# A minibinder against a Planctopirus carboxypeptidase regulatory-like domain

## The starting design and its interface

The starting design is a helical minibinder of 91 residues that lays its third helix across the target's strands and rests the following loop against a long target loop. The target is a carboxypeptidase regulatory-like domain-containing protein from Planctopirus, possibly a single domain of it. Nothing here is measured: all structures and effects are computational predictions.

Target sequence: MGCSGASDTPDLGQVTGVITKGTTPVTNATIVFTPEGEKSGAAATGRTNDQGEYSLTYTGGLKGAPVGMSKVKIVIEELSTDESKPVPPPVMYLPEKSAAVISGENVINFDLAGIKPKAE

Starting design: SARERRRRRLRRRLKRLAVKFLEENPEYSREFKRARSERALDRALRKHFAFMRLDFLFFKYRNGFVNPFSILQDEDGFVRFMREVVREHFQ

Here is the predicted structure of the unmutated complex.
Amino acid sequence: MGCSGASDTPDLGQVTGVITKGTTPVTNATIVFTPEGEKSGAAATGRTNDQGEYSLTYTGGLKGAPVGMSKVKIVIEELSTDESKPVPPPVMYLPEKSAAVISGENVINFDLAGIKPKAE
Amino acid sequence: SARERRRRRLRRRLKRLAVKFLEENPEYSREFKRARSERALDRALRKHFAFMRLDFLFFKYRNGFVNPFSILQDEDGFVRFMREVVREHFQ
């Protein structure tokens, strides 16, 4: 059995939320949910809008994130189409608590105040 | 044509960095080497896209590539770029 059932896609829950730093929305962040304990699955990713709101997309354009616990990475990165101009270095925030995703809708917010950034 | 020459130089440098990145991260490159078809390679690349893109973003910056490169900013672009790297250097 190379494939199990109809799809390799895990059960997905819909995830939205807001990323803030204190009361200020974080509008230039990429967020990644990585399922814990499963090395063969894909992560889900999202990008904050002008209100600091994000929603997660799984690979292949599917909406959501795998049901279960995920480790979260939040990366501040500037996106630009002007390839001739440098952009600031990316900055990573690693919330200590894993996020729990259930079937159906999930609202999961993050406050970066109090999380020590990592720049590499 | 100066703009085009600069873009080609940036792309070549970025490819060399991607080769080094995959050499230093065998958990990615081992799976890509084992892919037996175009479809299997595409599936492997897409499975790793979200994490691999972030790891590579920090890697390229750490190695002095501080320019944005629009092909790396979405799934399809990143997958196409890395597939080219894998085909040219790991197969």

On helix 3, binder A50, F51 and L54 cover strand residues including target T45, T34, V32 and V75. Binder L57, F58 and Y61 meet the target's proline-rich stretch, P88 to P90, while binder R53 pairs with target E77. The binder loop, from V66 to Q73, follows target L79 to V87, a segment that helix 1 also reaches through R6 and R7.

Each variant is built on and compared with the baseline, the best design up to that point. Mutations always refer to the binder.

## Contacts with target E83 and T59

The first mutation, F69Y, replaces a loop phenylalanine that packs against target E83. Applied to the baseline, it is predicted to be binding-neutral and is not kept. The tyrosine makes the same contact, so its hydroxyl seems to add little. Elsewhere, binder F51 loses its packing on target V32.

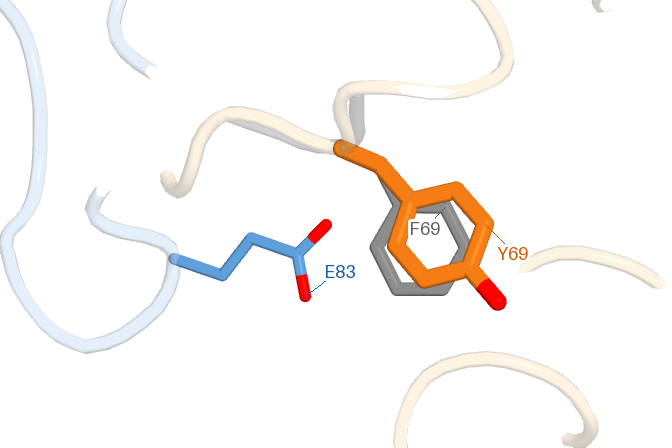
F69Y beside target E83, with the old side chain in gray, the new one in orange and target residues in blue. Only one of the repeated predictions is pictured each time, with dashes for its possible hydrogen bonds; the description keeps to bonds found in a majority of the models.

R46A shortens a helix 3 arginine whose backbone hydrogen-bonds to target T59. The prediction is a far worse binder, and R46 stays. Alanine holds no steady target contact, although binder L54 gains one with target T30. Since alanine has the same backbone, the contacts do not fully explain the loss; the arginine side chain may help position this part of the helix.

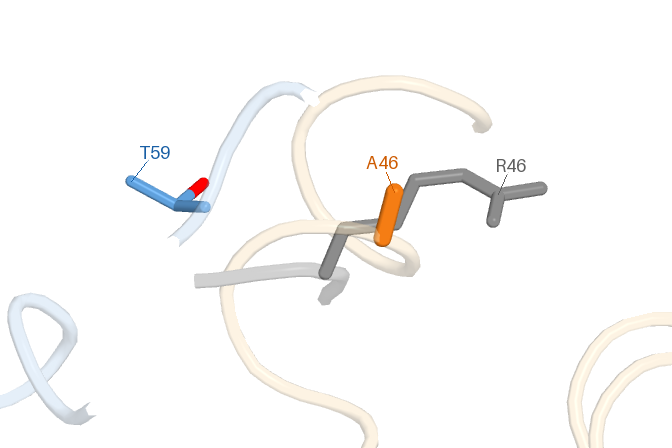
R46A near target T59.

## The binder loop and target E77

L10A+N67Y alters a helix 1 leucine that only grazes target E83 and a loop asparagine that hydrogen-bonds to the E83 backbone. Assuming the binder acquires both, the complex is expected to be more stable, and this variant becomes the baseline.

A10 has no steady target contact, while Y67 trades the hydrogen bond for packing along target S84, K85 and P86. Binder E75 gains a hydrogen bond to the target G60 backbone, and binder F51 loses contact with target V32 and K73. A broad ring lying along the target loop is a plausible source of the gain, but neither mutation is tested alone.

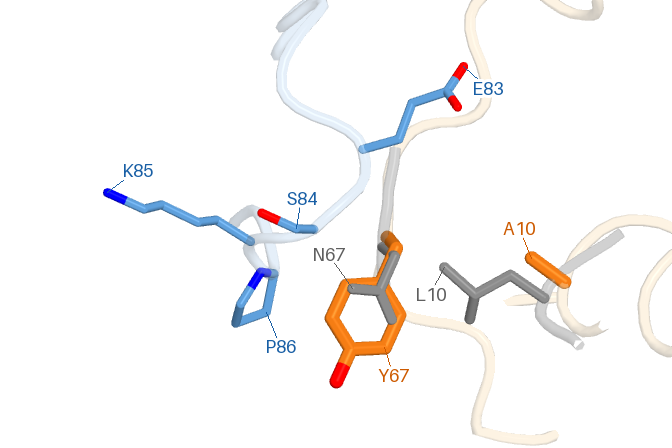
L10A+N67Y with target E83, S84, K85 and P86.

R53N replaces the helix 3 arginine that forms a salt bridge with target E77. Taken on its own, it appears in the model to disfavor binding strongly, and it is dropped. Asparagine, short and uncharged, finds no steady partner. Binder R7 and F69 also lose packing on target E83, and the new bond to target G60 disappears. The lost charge pair is the likeliest cause.

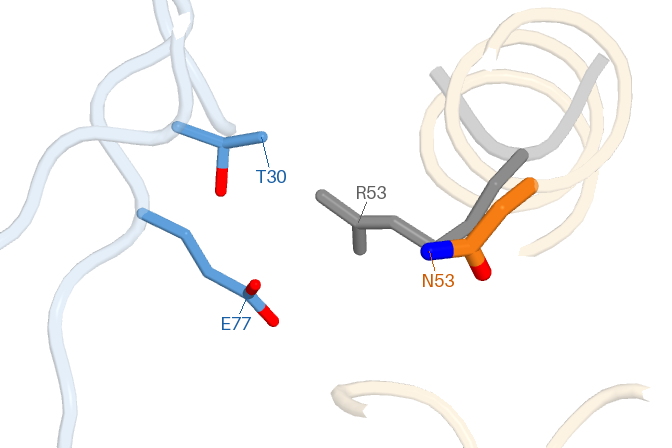
R53N with target T30 and E77.

Q73F changes a loop glutamine that packs on target L79 and hydrogen-bonds to the target S80 backbone. In models of the complex, this variant binds more favorably than the baseline and replaces it. The phenylalanine lies against both L79 and S80, and binder F49 picks up a contact with target T45. Covering the leucine with a nonpolar ring probably outweighs a hydrogen bond that water could also supply.

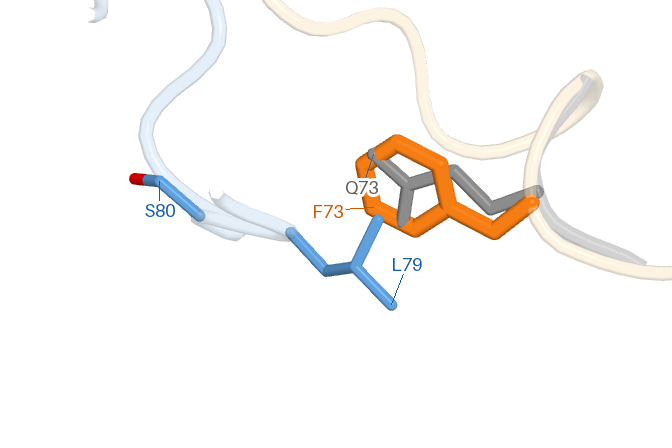
Q73F against target L79 and S80.

## Helix 3 across the strands

F51N exchanges a phenylalanine that, in the current baseline, rests on target T34 and K73. If the binder is given this mutation, it will likely bind the target better, so N51 is carried forward. The asparagine hydrogen-bonds to both residues, and the packing on target T45 passes from binder F49 to A50. A threonine hydroxyl and a lysine amine make a polar patch, which an amide probably suits better than a ring that offers neither a conventional hydrogen bond.

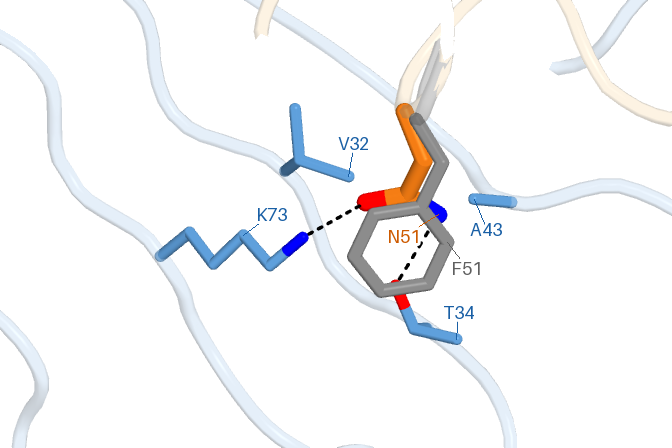
F51N among target V32, T34, A43 and K73.

R53N is next made with F73 and N51 in place, where the arginine still pairs with target E77. Applied to this baseline, it is predicted to disfavor binding heavily and is set aside. N53 again lacks a steady contact. Binder L54 gains packing on target K73, but binder A50 leaves target T45, and binder Y61 loses its contacts with target V87 and P88. The salt bridge may therefore help seat the whole helix.

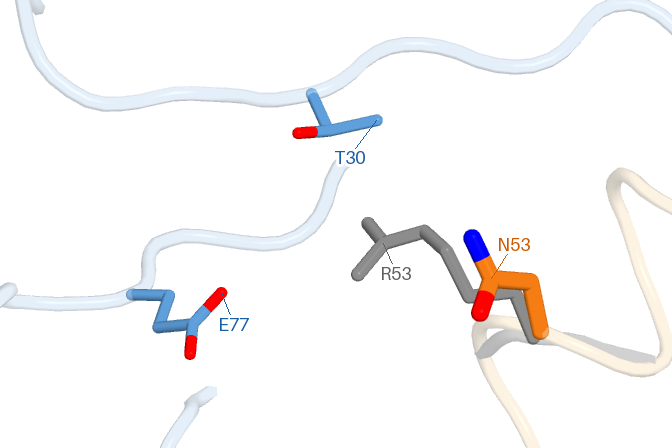
R53N in the updated baseline, with target T30 and E77.

R43N+R53N removes two helix 3 arginines, one just brushing target M1 and the other paired with target E77. The result is probably a far worse binder, and the baseline stands. Neither asparagine holds a steady contact. Among other shifts, binder R7 loses its salt bridge with target E83, and binder Y61 its hydrogen bond to target V87. R53N alone is already so costly that the part played by R43N cannot be judged.

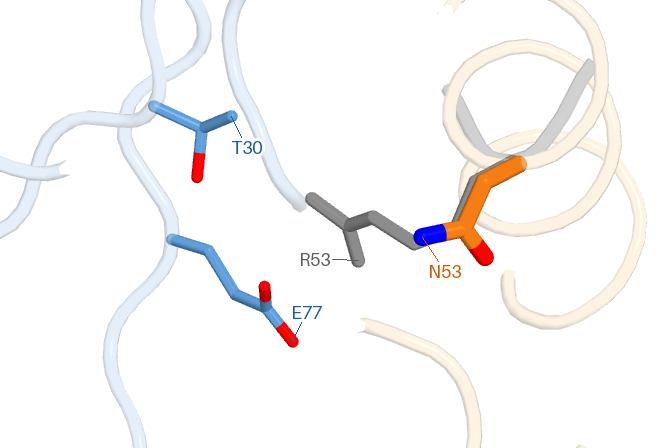
The R53N mutation of R43N+R53N, with target T30 and E77.

K47M+S70I changes a helix 3 lysine that lightly touches target S40 to A43 and a loop serine that hydrogen-bonds to target E83 through both backbone and side chain. With both mutations, the complex is expected to be about as stable as before, and neither is retained.

M47 packs on target G41 and A42. I70 keeps the backbone bond and reaches target L79, but has no hydroxyl for the second bond. Several other contacts appear, while binder F58 leaves target E120 and binder F73 leaves target S80. The gains and losses may simply cancel.

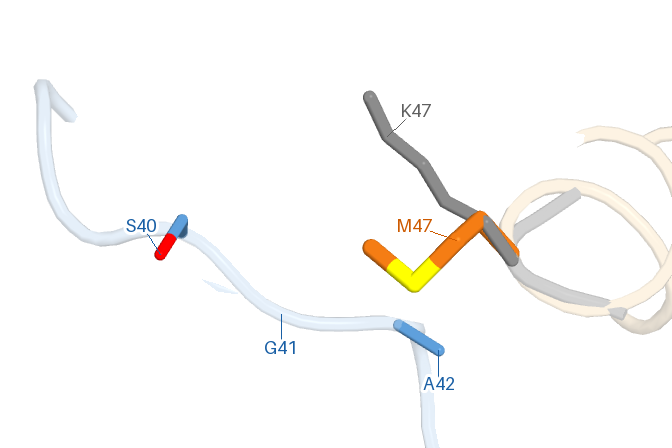
The K47M mutation of K47M+S70I, with target S40, G41 and A42.

F49T replaces a helix 3 phenylalanine that now makes only glancing contact with target T45. By itself, it appears binding-neutral in the model and is not adopted. The threonine has no steady contact, and binder A50 also loses its packing on T45, suggesting that this patch contributes little.

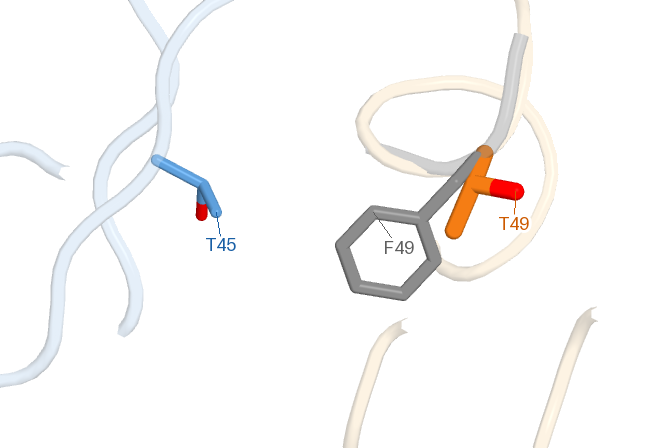
F49T near target T45.

## The loop beside target E83

F69M revisits the loop phenylalanine, which in this baseline only skims target E83. The modelled variant binds about as favorably as the baseline, which is retained. Methionine touches E83 just as lightly. Together with F69Y, this suggests that the position tolerates different large side chains.

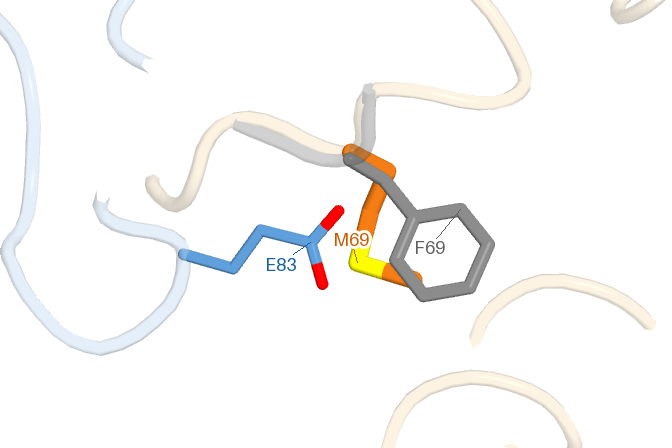
F69M beside target E83.

P68F replaces a loop proline nestled against target S80, E83 and V87. Given this mutation, the binder will likely bind no differently, so the proline remains. The ring packs on target L79 and S80 instead, and binder F69 settles against E83. However, binder S70 loses both hydrogen bonds to E83 and binder F73 leaves S80, which may offset the new packing.

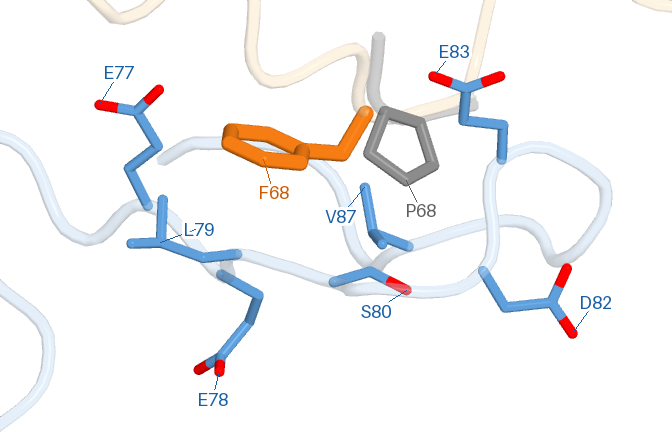
P68F along the target loop, including L79, S80, E83 and V87.

## Along the margins of the interface

K47E reverses the charge of the lysine that grazes target S40 to A43. Applied to the baseline, it is computed to be binding-neutral and is not kept. The glutamate only brushes target A42 and A43. These small, uncharged target residues offer no ionic partner, which probably explains the indifference.

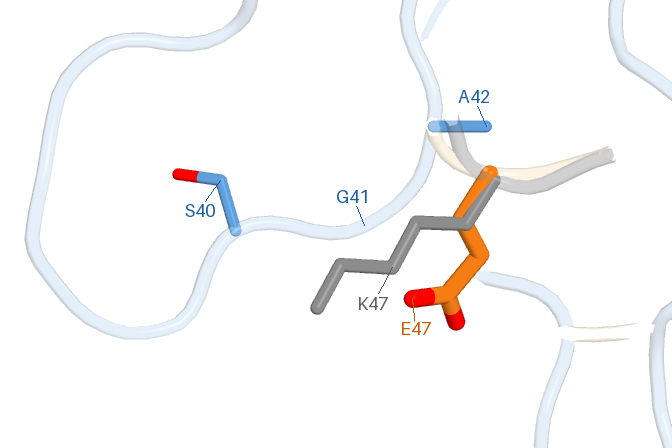
K47E near target S40, G41 and A42.

R39Q+R43K alters two helix 3 arginines, the first without a steady target contact and the second barely reaching target M1. This is probably a neutral change for binding, and the baseline is unchanged. Q39 also lacks a partner, while K43 forms a salt bridge with target D8. An exposed pair near the target's N-terminus, which may be mobile, could be worth little.

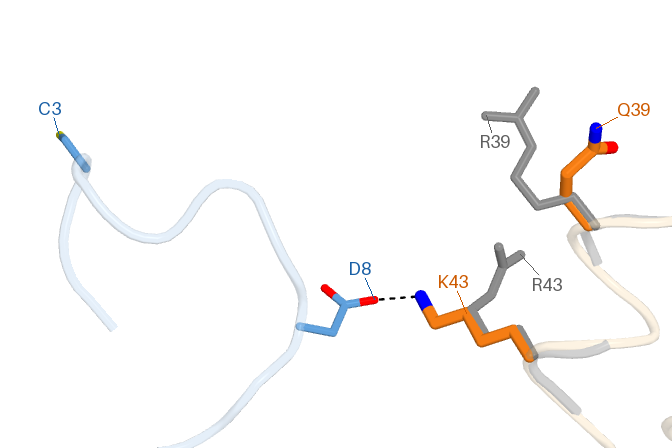
R39Q+R43K with target C3 and D8.

P68A puts a small side chain in place of the proline that contacts target S80, E83 and V87. Assuming the binder acquires it, the complex should be about as stable as before, and it is not carried forward. Alanine keeps only the S80 contact, while binder L54 gains packing on target K73 and binder F69 on target E83. With both a larger and a smaller residue tolerated, the proline seems dispensable.

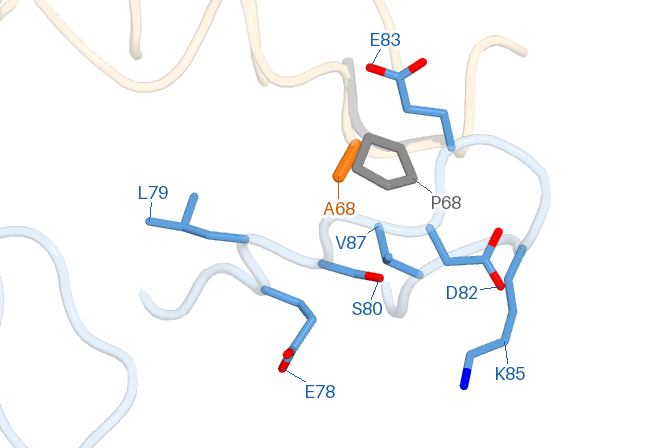
P68A along the target loop, including S80, E83 and V87.

K47R+L57A changes the lysine at the edge of target S40 to A43 and a helix 3 leucine that packs on target E77 and P90. Taken together, the mutations appear binding-neutral in the model, and neither is kept. R47 packs on target G41 and A42, whereas A57 hardly reaches the leucine's partners. Binder A50 and L54 gain contacts with target A43 and T30, respectively. Such gains could mask a cost of L57A, which is not tested alone.

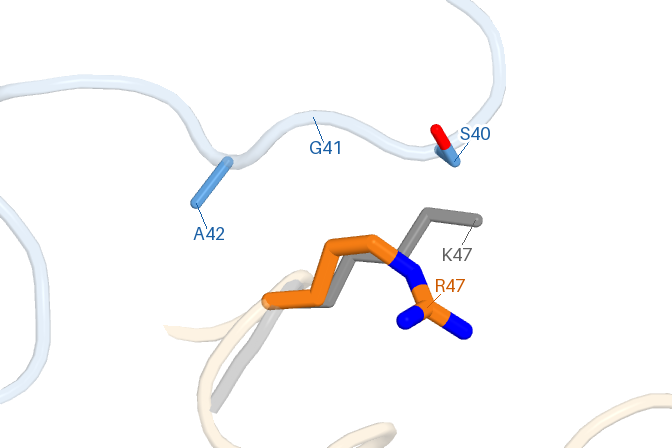
The K47R mutation of K47R+L57A, with target S40, G41 and A42.

V66I enlarges a loop valine that packs on target P86 and shares a backbone hydrogen bond with target V87. In the modelled complex, the variant binds about as favorably as the baseline, so valine stays. Isoleucine preserves both interactions, and its extra carbon finds no new partner.

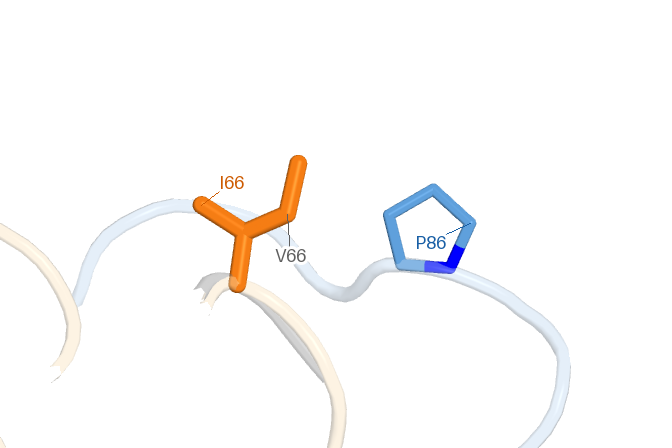
V66I against target P86.

## What the target asks of a binder

The best design overall carries L10A+N67Y+Q73F+F51N. It is predicted to bind far better than the starting design, and its interface is modelled with confidence.

Final design: SARERRRRRARRRLKRLAVKFLEENPEYSREFKRARSERALDRALRKHFANMRLDFLFFKYRNGFVYPFSILFDEDGFVRFMREVVREHFQ

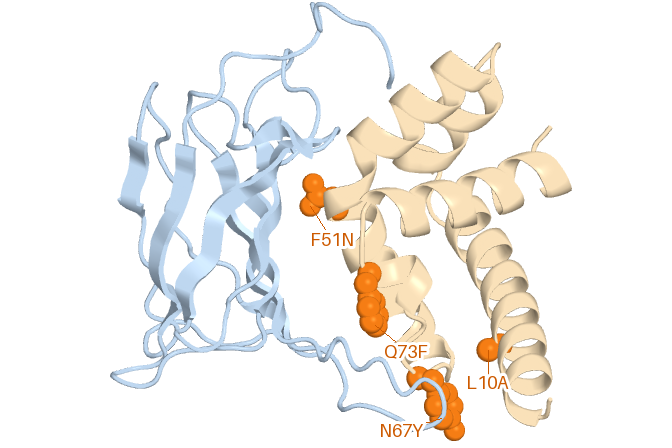
The final complex, with the target in pale blue, the binder in pale orange and side chains that differ from the start as orange spheres.

The predictions favor a binder that matches its chemistry to each patch of the target. Over the strands, they favor arginine at binder position 53 to pair with target E77, and a small hydrogen-bonding side chain, asparagine, at 51 to meet target T34 and K73. Along the target loop they favor aromatic rings: phenylalanine at binder 73 on target L79 and S80, and tyrosine at binder 67 on target S84 to P86, the latter supported only in combination with L10A.

Binder L54, F58 and Y61 supply the nonpolar and aromatic packing over target V32, V75 and P88 to M92, though no variant tests them. Valine or isoleucine at binder 66 serves equally beside target P86, and the substitutions tried at binder 47, 49, 68 and 69 make little predicted difference.

The changes to avoid are trading R53 for a short neutral residue such as asparagine and cutting R46 back to alanine, even though R46 holds no steady target contact in the final model. Extra contacts at the margins, including a salt bridge to target D8, bring no predicted gain in these variants.